# Mutating a nanobody against Hanseniaspora 5-hydroxyisourate hydrolase

The target was 5-hydroxyisourate hydrolase from Hanseniaspora, an enzyme of uric acid breakdown. The binding site lay mostly on its strands, with a few loop residues. All structures, and all verdicts on whether a mutation helped or hurt binding, came from computation rather than measurement.

Target sequence: MTDYTVSCHILNSNKGLPLSDISCELYLITDKNNIKIAQQKTNKDGRVPKESWEFVEDHKITHTNTYMIRFQIKSSYYDLINEDTLYPYIDIPFIIKNSTVHHYHIPLLLNNFGYTTYRGS

Starting nanobody: QVQLQESGGGLVQAGGSLRLSCAASGGYFDFLDMGWFRQAPGKEREFVAASVLIVGRTYYADSVRGRFTISRDNAKNTVYLEMNSLKPEDTAVYYCAARFATGLPGSEPRNYSFWGQGTQVTVSS

Backbone model:
Amino acid sequence: MTDYTVSCHILNSNKGLPLSDISCELYLITDKNNIKIAQQKTNKDGRVPKESWEFVEDHKITHTNTYMIRFQIKSSYYDLINEDTLYPYIDIPFIIKNSTVHHYHIPLLLNNFGYTTYRGS
Amino acid sequence: QVQLQESGGGLVQAGGSLRLSCAASGGYFDFLDMGWFRQAPGKEREFVAASVLIVGRTYYADSVRGRFTISRDNAKNTVYLEMNSLKPEDTAVYYCAARFATGLPGSEPRNYSFWGQGTQVTVSS
Repeated sequence: MTDYTVSCHILNSNKGLPLSDISCELYLITDKNNIKIAQQKTNKDGRVPKESWEFVEDHKITHTNTYMIRFQIKSSYYDLINEDTLYPYIDIPFIIKNSTVHHYHIPLLLNNFGYTTYRGS
Repeated sequence: QVQLQESGGGLVQAGGSLRLSCAASGGYFDFLDMGWFRQAPGKEREFVAASVLIVGRTYYADSVRGRFTISRDNAKNTVYLEMNSLKPEDTAVYYCAARFATGLPGSEPRNYSFWGQGTQVTVSS
């Protein structure tokens, strides 16, 4: 069984705080459409651990595919604190290759004027 | 708040080795660029090594390149500095520093927001 896994983490860099209860959606990207394959909310540490995803049906993460995490930061965070944001959500696509790298961590560092993401570990 | 605690310093003879550790608290390690700086008595704090997340690279001062290695253990929220072939001129207080991931130079101490209390390294001849 090929076990490819994904995790993510959200930090508000202006406040230095992880963002809990942020809705995150995992999509498989195809030529025709984006298929939601899993969803979860960040925990109190601002994380969606790899084992916590609620997969739709029996979907799983496999190599040689493009995936995307949608971070619903407007509806889950900015609307609730009555603050403005440029971003209705933030989508981070990434490629999973057939390789020895089986875990993909996607950090989102969020601030007043933008965001930063990079390949985590 | 991010808190940093160094350990592993001590007295070592020239040519010897030490490994410094810096544990980061607060649950933010995957967002932190990490750096090592050192300060000898009467001198300015100087850059030693950095691990910069946005570019996925490590950087070293010329004086330590090839002898020192910075590395991370994400499971332990810890950064290490492996110091080999130590020289008397490496004697200093070594400071661990951290900042939220950024594109600014990792060698400039003013770009770091969080600092440990330091650990003494003494290299005898």

Numbering was sequential along each chain, without an antibody scheme. The nanobody initially met the target through Tyr28, Asp30 and Phe31 in CDR1, Leu53 and Ile54 in CDR2, Phe100 and Ala101 in CDR3, and framework Asn74. Each step mutated the best nanobody so far, called the reference, and was compared with it.

## Step 1: Tyr28Phe/Phe31Leu/Phe100Pro

Predicted binding was much weaker, and no reliable pose emerged. Phe31 had packed against the target's His9, Ile10, Leu11, Pro107, Leu108 and Leu109, a largely nonpolar patch that leucine may have underfilled. Position 28 also lost the hydroxyl suited to bonding with the target's Gly16 backbone, and position 100 lost its aromatic ring beside target Leu11 and Leu109.

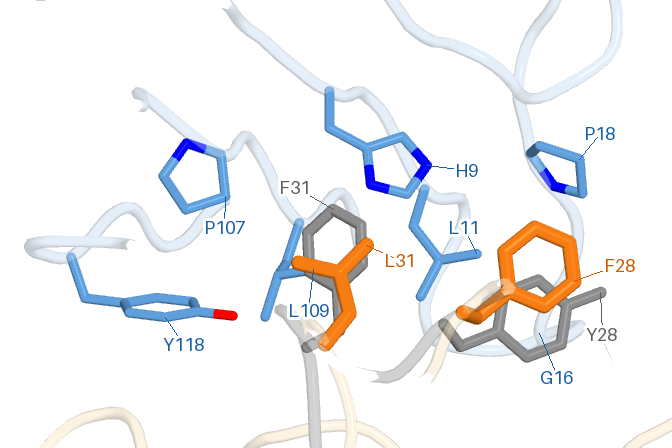
Phe31Leu and Tyr28Phe near target Leu11, Gly16 and Pro107, with old side chains gray, new ones orange and target residues blue. Throughout, dashed lines are the polar contacts of just the one model drawn; the description keeps to bonds found in a majority of the models.

## Step 2: Asp30Leu/Phe31Tyr

This pair was predicted to be strongly deleterious, leaving the pose uncertain. Asp30 had hydrogen-bonded to the target's His9 and His105 and formed a salt bridge with its Arg47. Leucine could do neither, while Tyr31 added a hydroxyl that may have suited the nonpolar patch poorly.

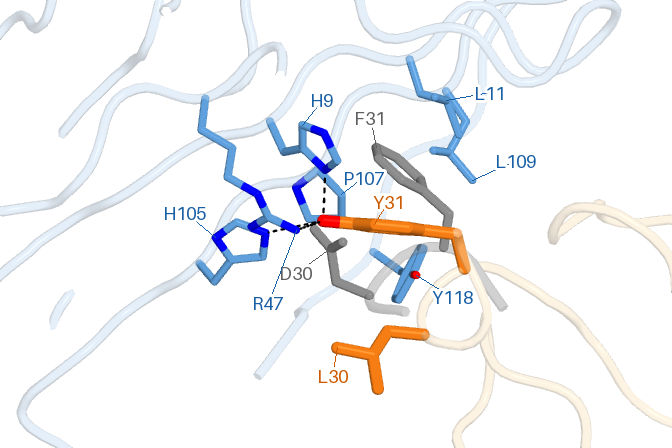
Asp30Leu and Phe31Tyr near target His9, Arg47 and His105.

## Step 3: Tyr28Leu/Thr102Ser

Predicted binding was stronger, and this became the reference. Leu28 kept the packing on target Leu11 but gave up tyrosine's contact with Pro18 and its hydrogen bond to Gly16. Nanobody Phe100 traded target Leu109 for Gly16, and CDR3 position 102 had no steady contact before or after. These contacts did not explain the gain, but showed that Tyr28's hydrogen bond was dispensable.

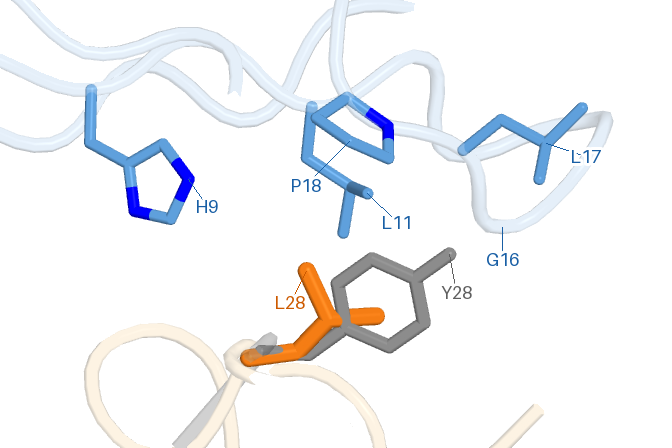
Tyr28Leu near target Leu11, Gly16 and Pro18.

## Step 4: Leu28Asn/Leu53Phe/Ile54Thr

The variant had much weaker predicted binding and no dependable pose. Polar side chains replaced Leu28 and Ile54, which had packed on the target's Leu11 and Thr116, and a bulkier ring replaced Leu53 against its Tyr118. Lost hydrophobic packing or crowding could have been responsible.

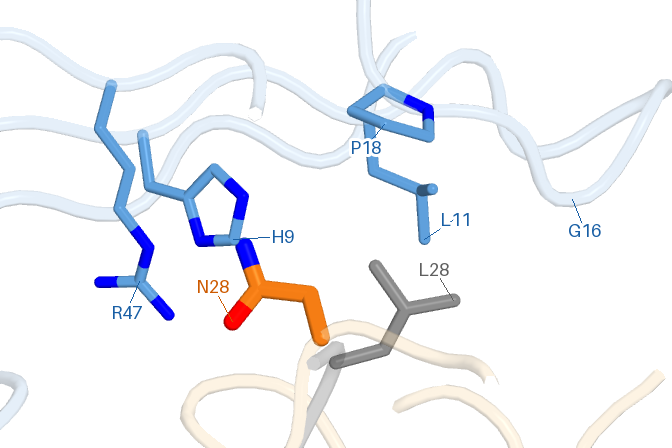
Leu28Asn near target Leu11 and Pro18, with the variant laid onto the earlier design's pose.

## Step 5: Asp30Glu/Phe100Asn

These mutations were predicted to be highly deleterious, and the nanobody could not be placed with confidence. Glutamate kept the charge, but its extra methylene may have misaligned it with the target's histidines and Arg47. Asn100 also removed the ring that had rested on target Leu11 and Gly16.

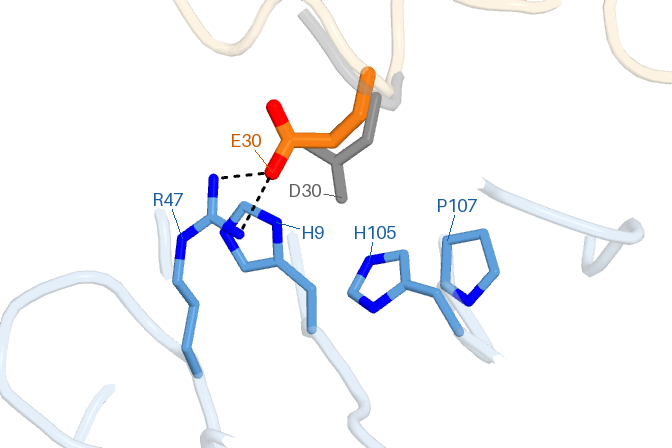
Asp30Glu near target His9, Arg47 and His105.

## Step 6: Phe100Tyr/Gly103Leu/Gly106Val

The combination was predicted to be beneficial and was carried forward as the reference. Tyr100 still packed on target Leu11, though no longer on Gly16. Positions 103 and 106 had no steady target contact either way. Replacing their glycines may have stiffened CDR3, but the contacts offered no explanation, and no single mutation could be credited.

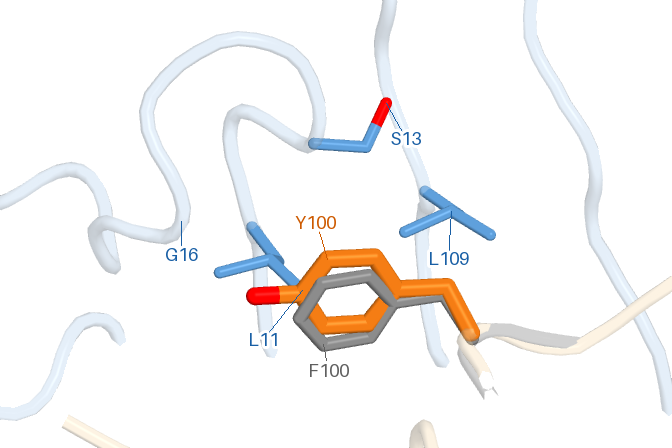
Phe100Tyr near target Leu11 and Gly16.

## Step 7: Gly27Phe/Phe31Trp/Tyr100Leu

Predicted binding became far weaker, with no trustworthy pose. In the reference, CDR1 Gly27 hydrogen-bonded through its backbone to target Arg47, an arrangement a side chain might have disturbed. Tryptophan may have been too large for Phe31's patch, and Leu100 offered no ring to target Leu11.

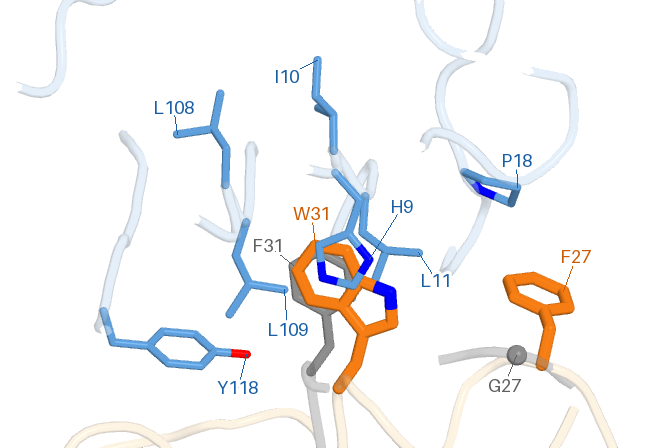
Phe31Trp and Gly27Phe near target His9, Leu11 and Pro18.

## Step 8: Gly27Asp/Phe31Trp/Leu53Asn

This set was predicted to be severely deleterious, and its pose was unresolved. Asp27 might have paired with target Arg47, but any such benefit failed to offset the rest. Trp31 again risked crowding, and polar Asn53 replaced leucine's nonpolar contact with target Tyr118.

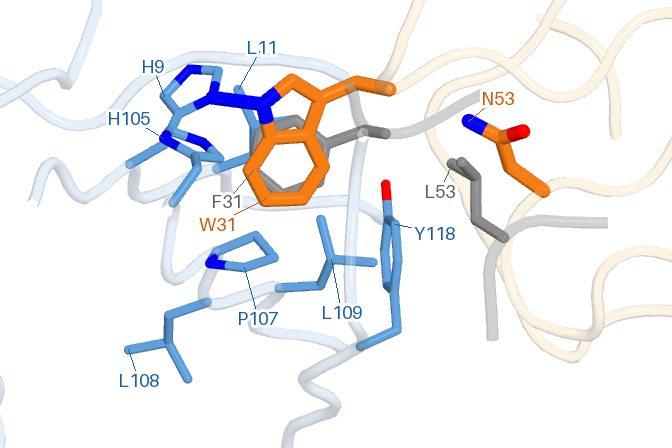
Phe31Trp and Leu53Asn near target Leu11, Pro107 and Tyr118.

## Step 9: Phe31Tyr/Tyr100Thr

Much weaker binding was predicted, without a convincing pose. Both original rings had packed on target Leu11. Adding a hydroxyl to one and replacing the other with a short polar side chain plausibly spoiled that hydrophobic cluster.

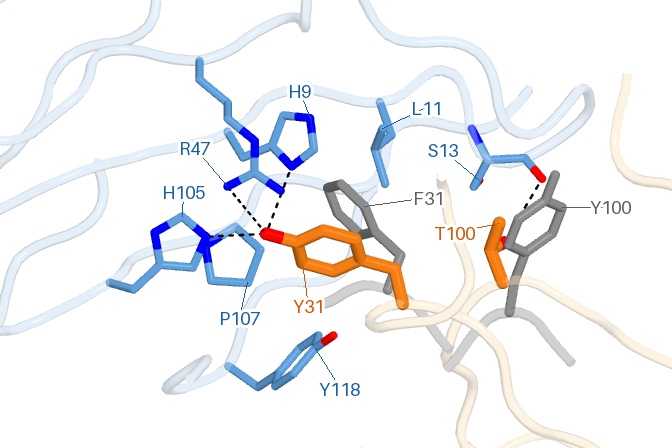
Phe31Tyr and Tyr100Thr near target His9, Leu11 and Pro107.

## Step 10: Phe31Met/Tyr100Phe/Ser102Asn

Predicted binding was far weaker, although the nanobody retained a pose. Met31 reached most of phenylalanine's partners but lost target Leu108, suggesting that a flexible chain filled the patch less well than a flat ring. Phe100 touched target Leu11 and Gly16, while Asn102, like serine, made no steady contact.

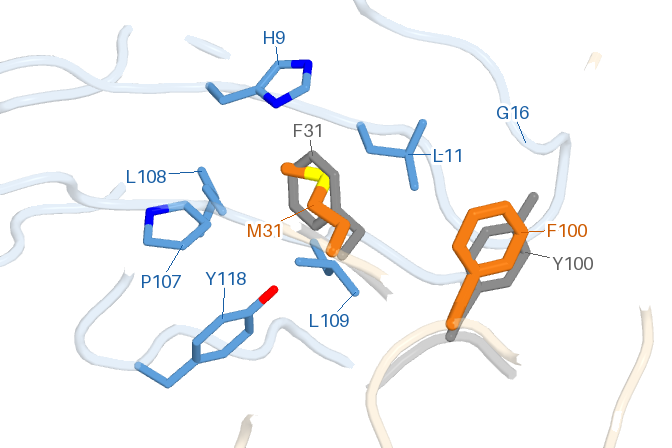
Phe31Met and Tyr100Phe near target Leu11, Gly16 and Leu108.

## Step 11: Leu53Ile/Tyr100Phe

The pair was predicted to be deleterious. Ile53 still packed on target Tyr118, and Phe100 kept Leu11 while adding Gly16, so lost contacts did not explain the result. Either the altered branching at 53 or the missing hydroxyl at 100 may have mattered.

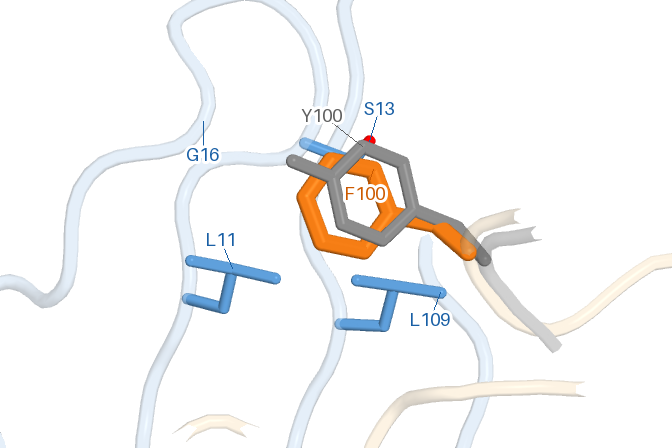
Tyr100Phe near target Leu11 and Gly16.

## Step 12: Leu28Trp/Asp30Asn/Ala101Gly

Predicted binding was considerably weaker, and no pose was credible. Asparagine kept aspartate's shape but lacked the charge for a salt bridge to target Arg47. Trp28 added bulk beside target Leu11, and Gly101 removed the methyl group that had met target Tyr118.

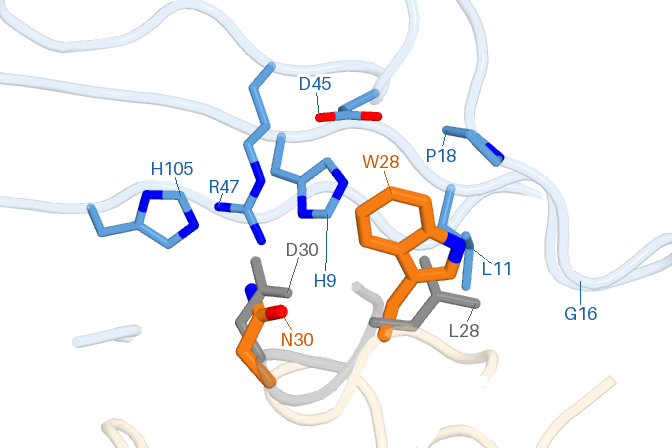
Asp30Asn and Leu28Trp near target Leu11, Arg47 and His105.

## Step 13: Phe31Met/Leu53Val/Ile54Ala

The mutations were predicted to be strongly deleterious, with no settled pose. In the reference, Leu53 packed on target Tyr118, and Ile54 on both Thr116 and Tyr118. Shortening both probably thinned the CDR2 contact, on top of losing the ring at 31.

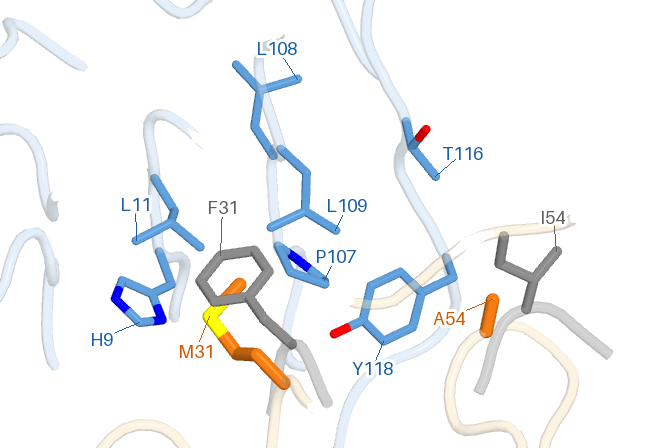
Phe31Met and Ile54Ala near target Leu11, Thr116 and Tyr118.

## Step 14: Phe31Met/Tyr100Phe

Binding was predicted to be much weaker. The contacts matched step 10, with Met31 missing target Leu108, so Ser102Asn was not needed for a large loss. Tyr100Phe had accompanied a milder loss in step 11, which pointed to Met31 as the likelier main cause.

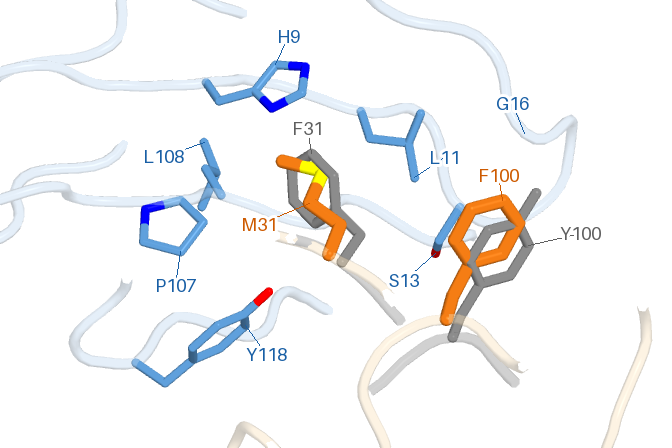
Phe31Met and Tyr100Phe near target Leu11, Pro107 and Leu108.

## Step 15: Asp30Leu/Ile54Tyr

This variant had far weaker predicted binding and could not be reliably positioned. Leu30 put a hydrocarbon where the target's His9, His105 and Arg47 had met a carboxylate. Tyr54 may also have crowded target Thr116 and Tyr118.

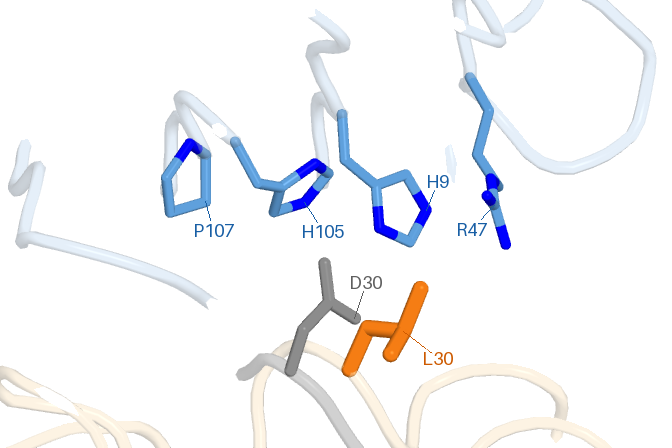
Asp30Leu near target His9, Arg47 and His105.

## Step 16: Gly27Gln/Asp30Trp/Ala101Lys

The predicted effect was highly deleterious, and the pose was indeterminate. Trp30 replaced the acid with a large neutral ring, and Gln27 may have strained the backbone bonded to target Arg47. Lys101 introduced length and charge where alanine had rested on target Tyr118.

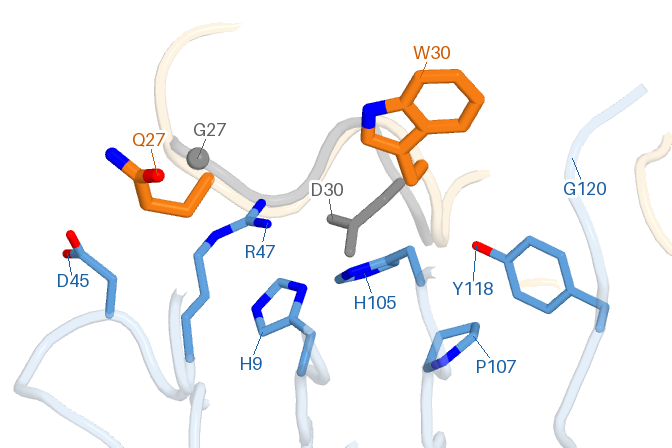
Asp30Trp and Gly27Gln near target His9, Arg47 and His105.

## Step 17: Asp30Ser/Ile54Leu

Predicted binding was much weaker, though a pose remained. Ser30 kept only the backbone hydrogen bond to target Tyr118, losing the histidine contacts and the Arg47 salt bridge. Leu54 preserved the packing on target Thr116 and Tyr118, so the missing carboxylate was the more probable cause.

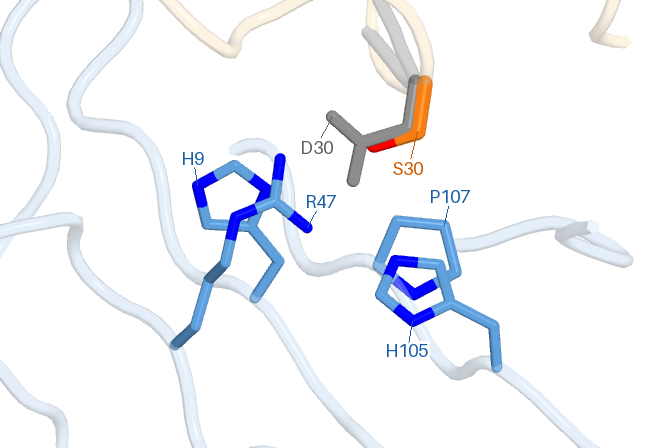
Asp30Ser near target His9, Arg47 and His105.

## The final design

The step 6 reference was the best overall, carrying Tyr28Leu/Phe100Tyr/Thr102Ser/Gly103Leu/Gly106Val. Its predicted binding was far stronger than that of the starting nanobody, and its modelled interface was moderately confident.

Final nanobody: QVQLQESGGGLVQAGGSLRLSCAASGGLFDFLDMGWFRQAPGKEREFVAASVLIVGRTYYADSVRGRFTISRDNAKNTVYLEMNSLKPEDTAVYYCAARYASLLPVSEPRNYSFWGQGTQVTVSS

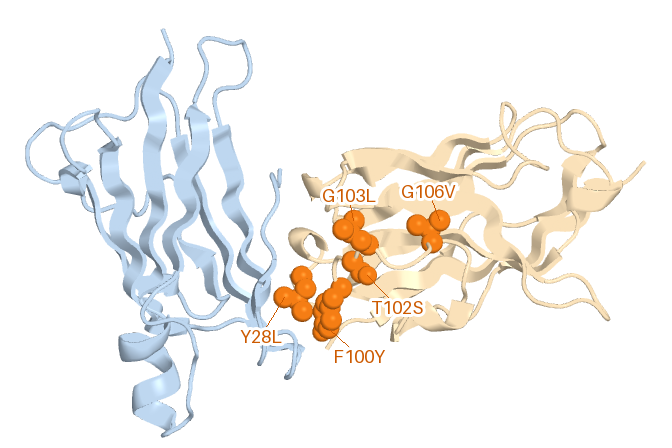
The final complex, with the target pale blue, the nanobody pale orange and side chains differing from the start as orange spheres.

## What the target wants from a binder

The predictions favored two CDR1 anchors: Asp30, a short acid facing the target's His9, His105 and Arg47, and Phe31, a plain aromatic ring on the patch around its Leu11 and Pro107. Every variant altering either had much weaker predicted binding, although each also carried other mutations.

Around these anchors, the favored design placed Leu28 and aromatic Tyr100 on target Leu11, aliphatic Leu53 and small Ala101 on Tyr118, and Ile54 on Thr116 and Tyr118. It kept Gly27's backbone bond to target Arg47 and the bond from framework Asn74, never varied, to target Ser121. Both predicted gains included CDR3 mutations without steady target contacts, so such positions appeared worth exploring.

The predictions argued against neutralizing or lengthening Asp30 and against resizing Phe31 or adding a hydroxyl to it. More tentatively, they disfavored side chains at 27, non-aromatic residues at 100, and polar or bulky replacements in the CDR2 contacts.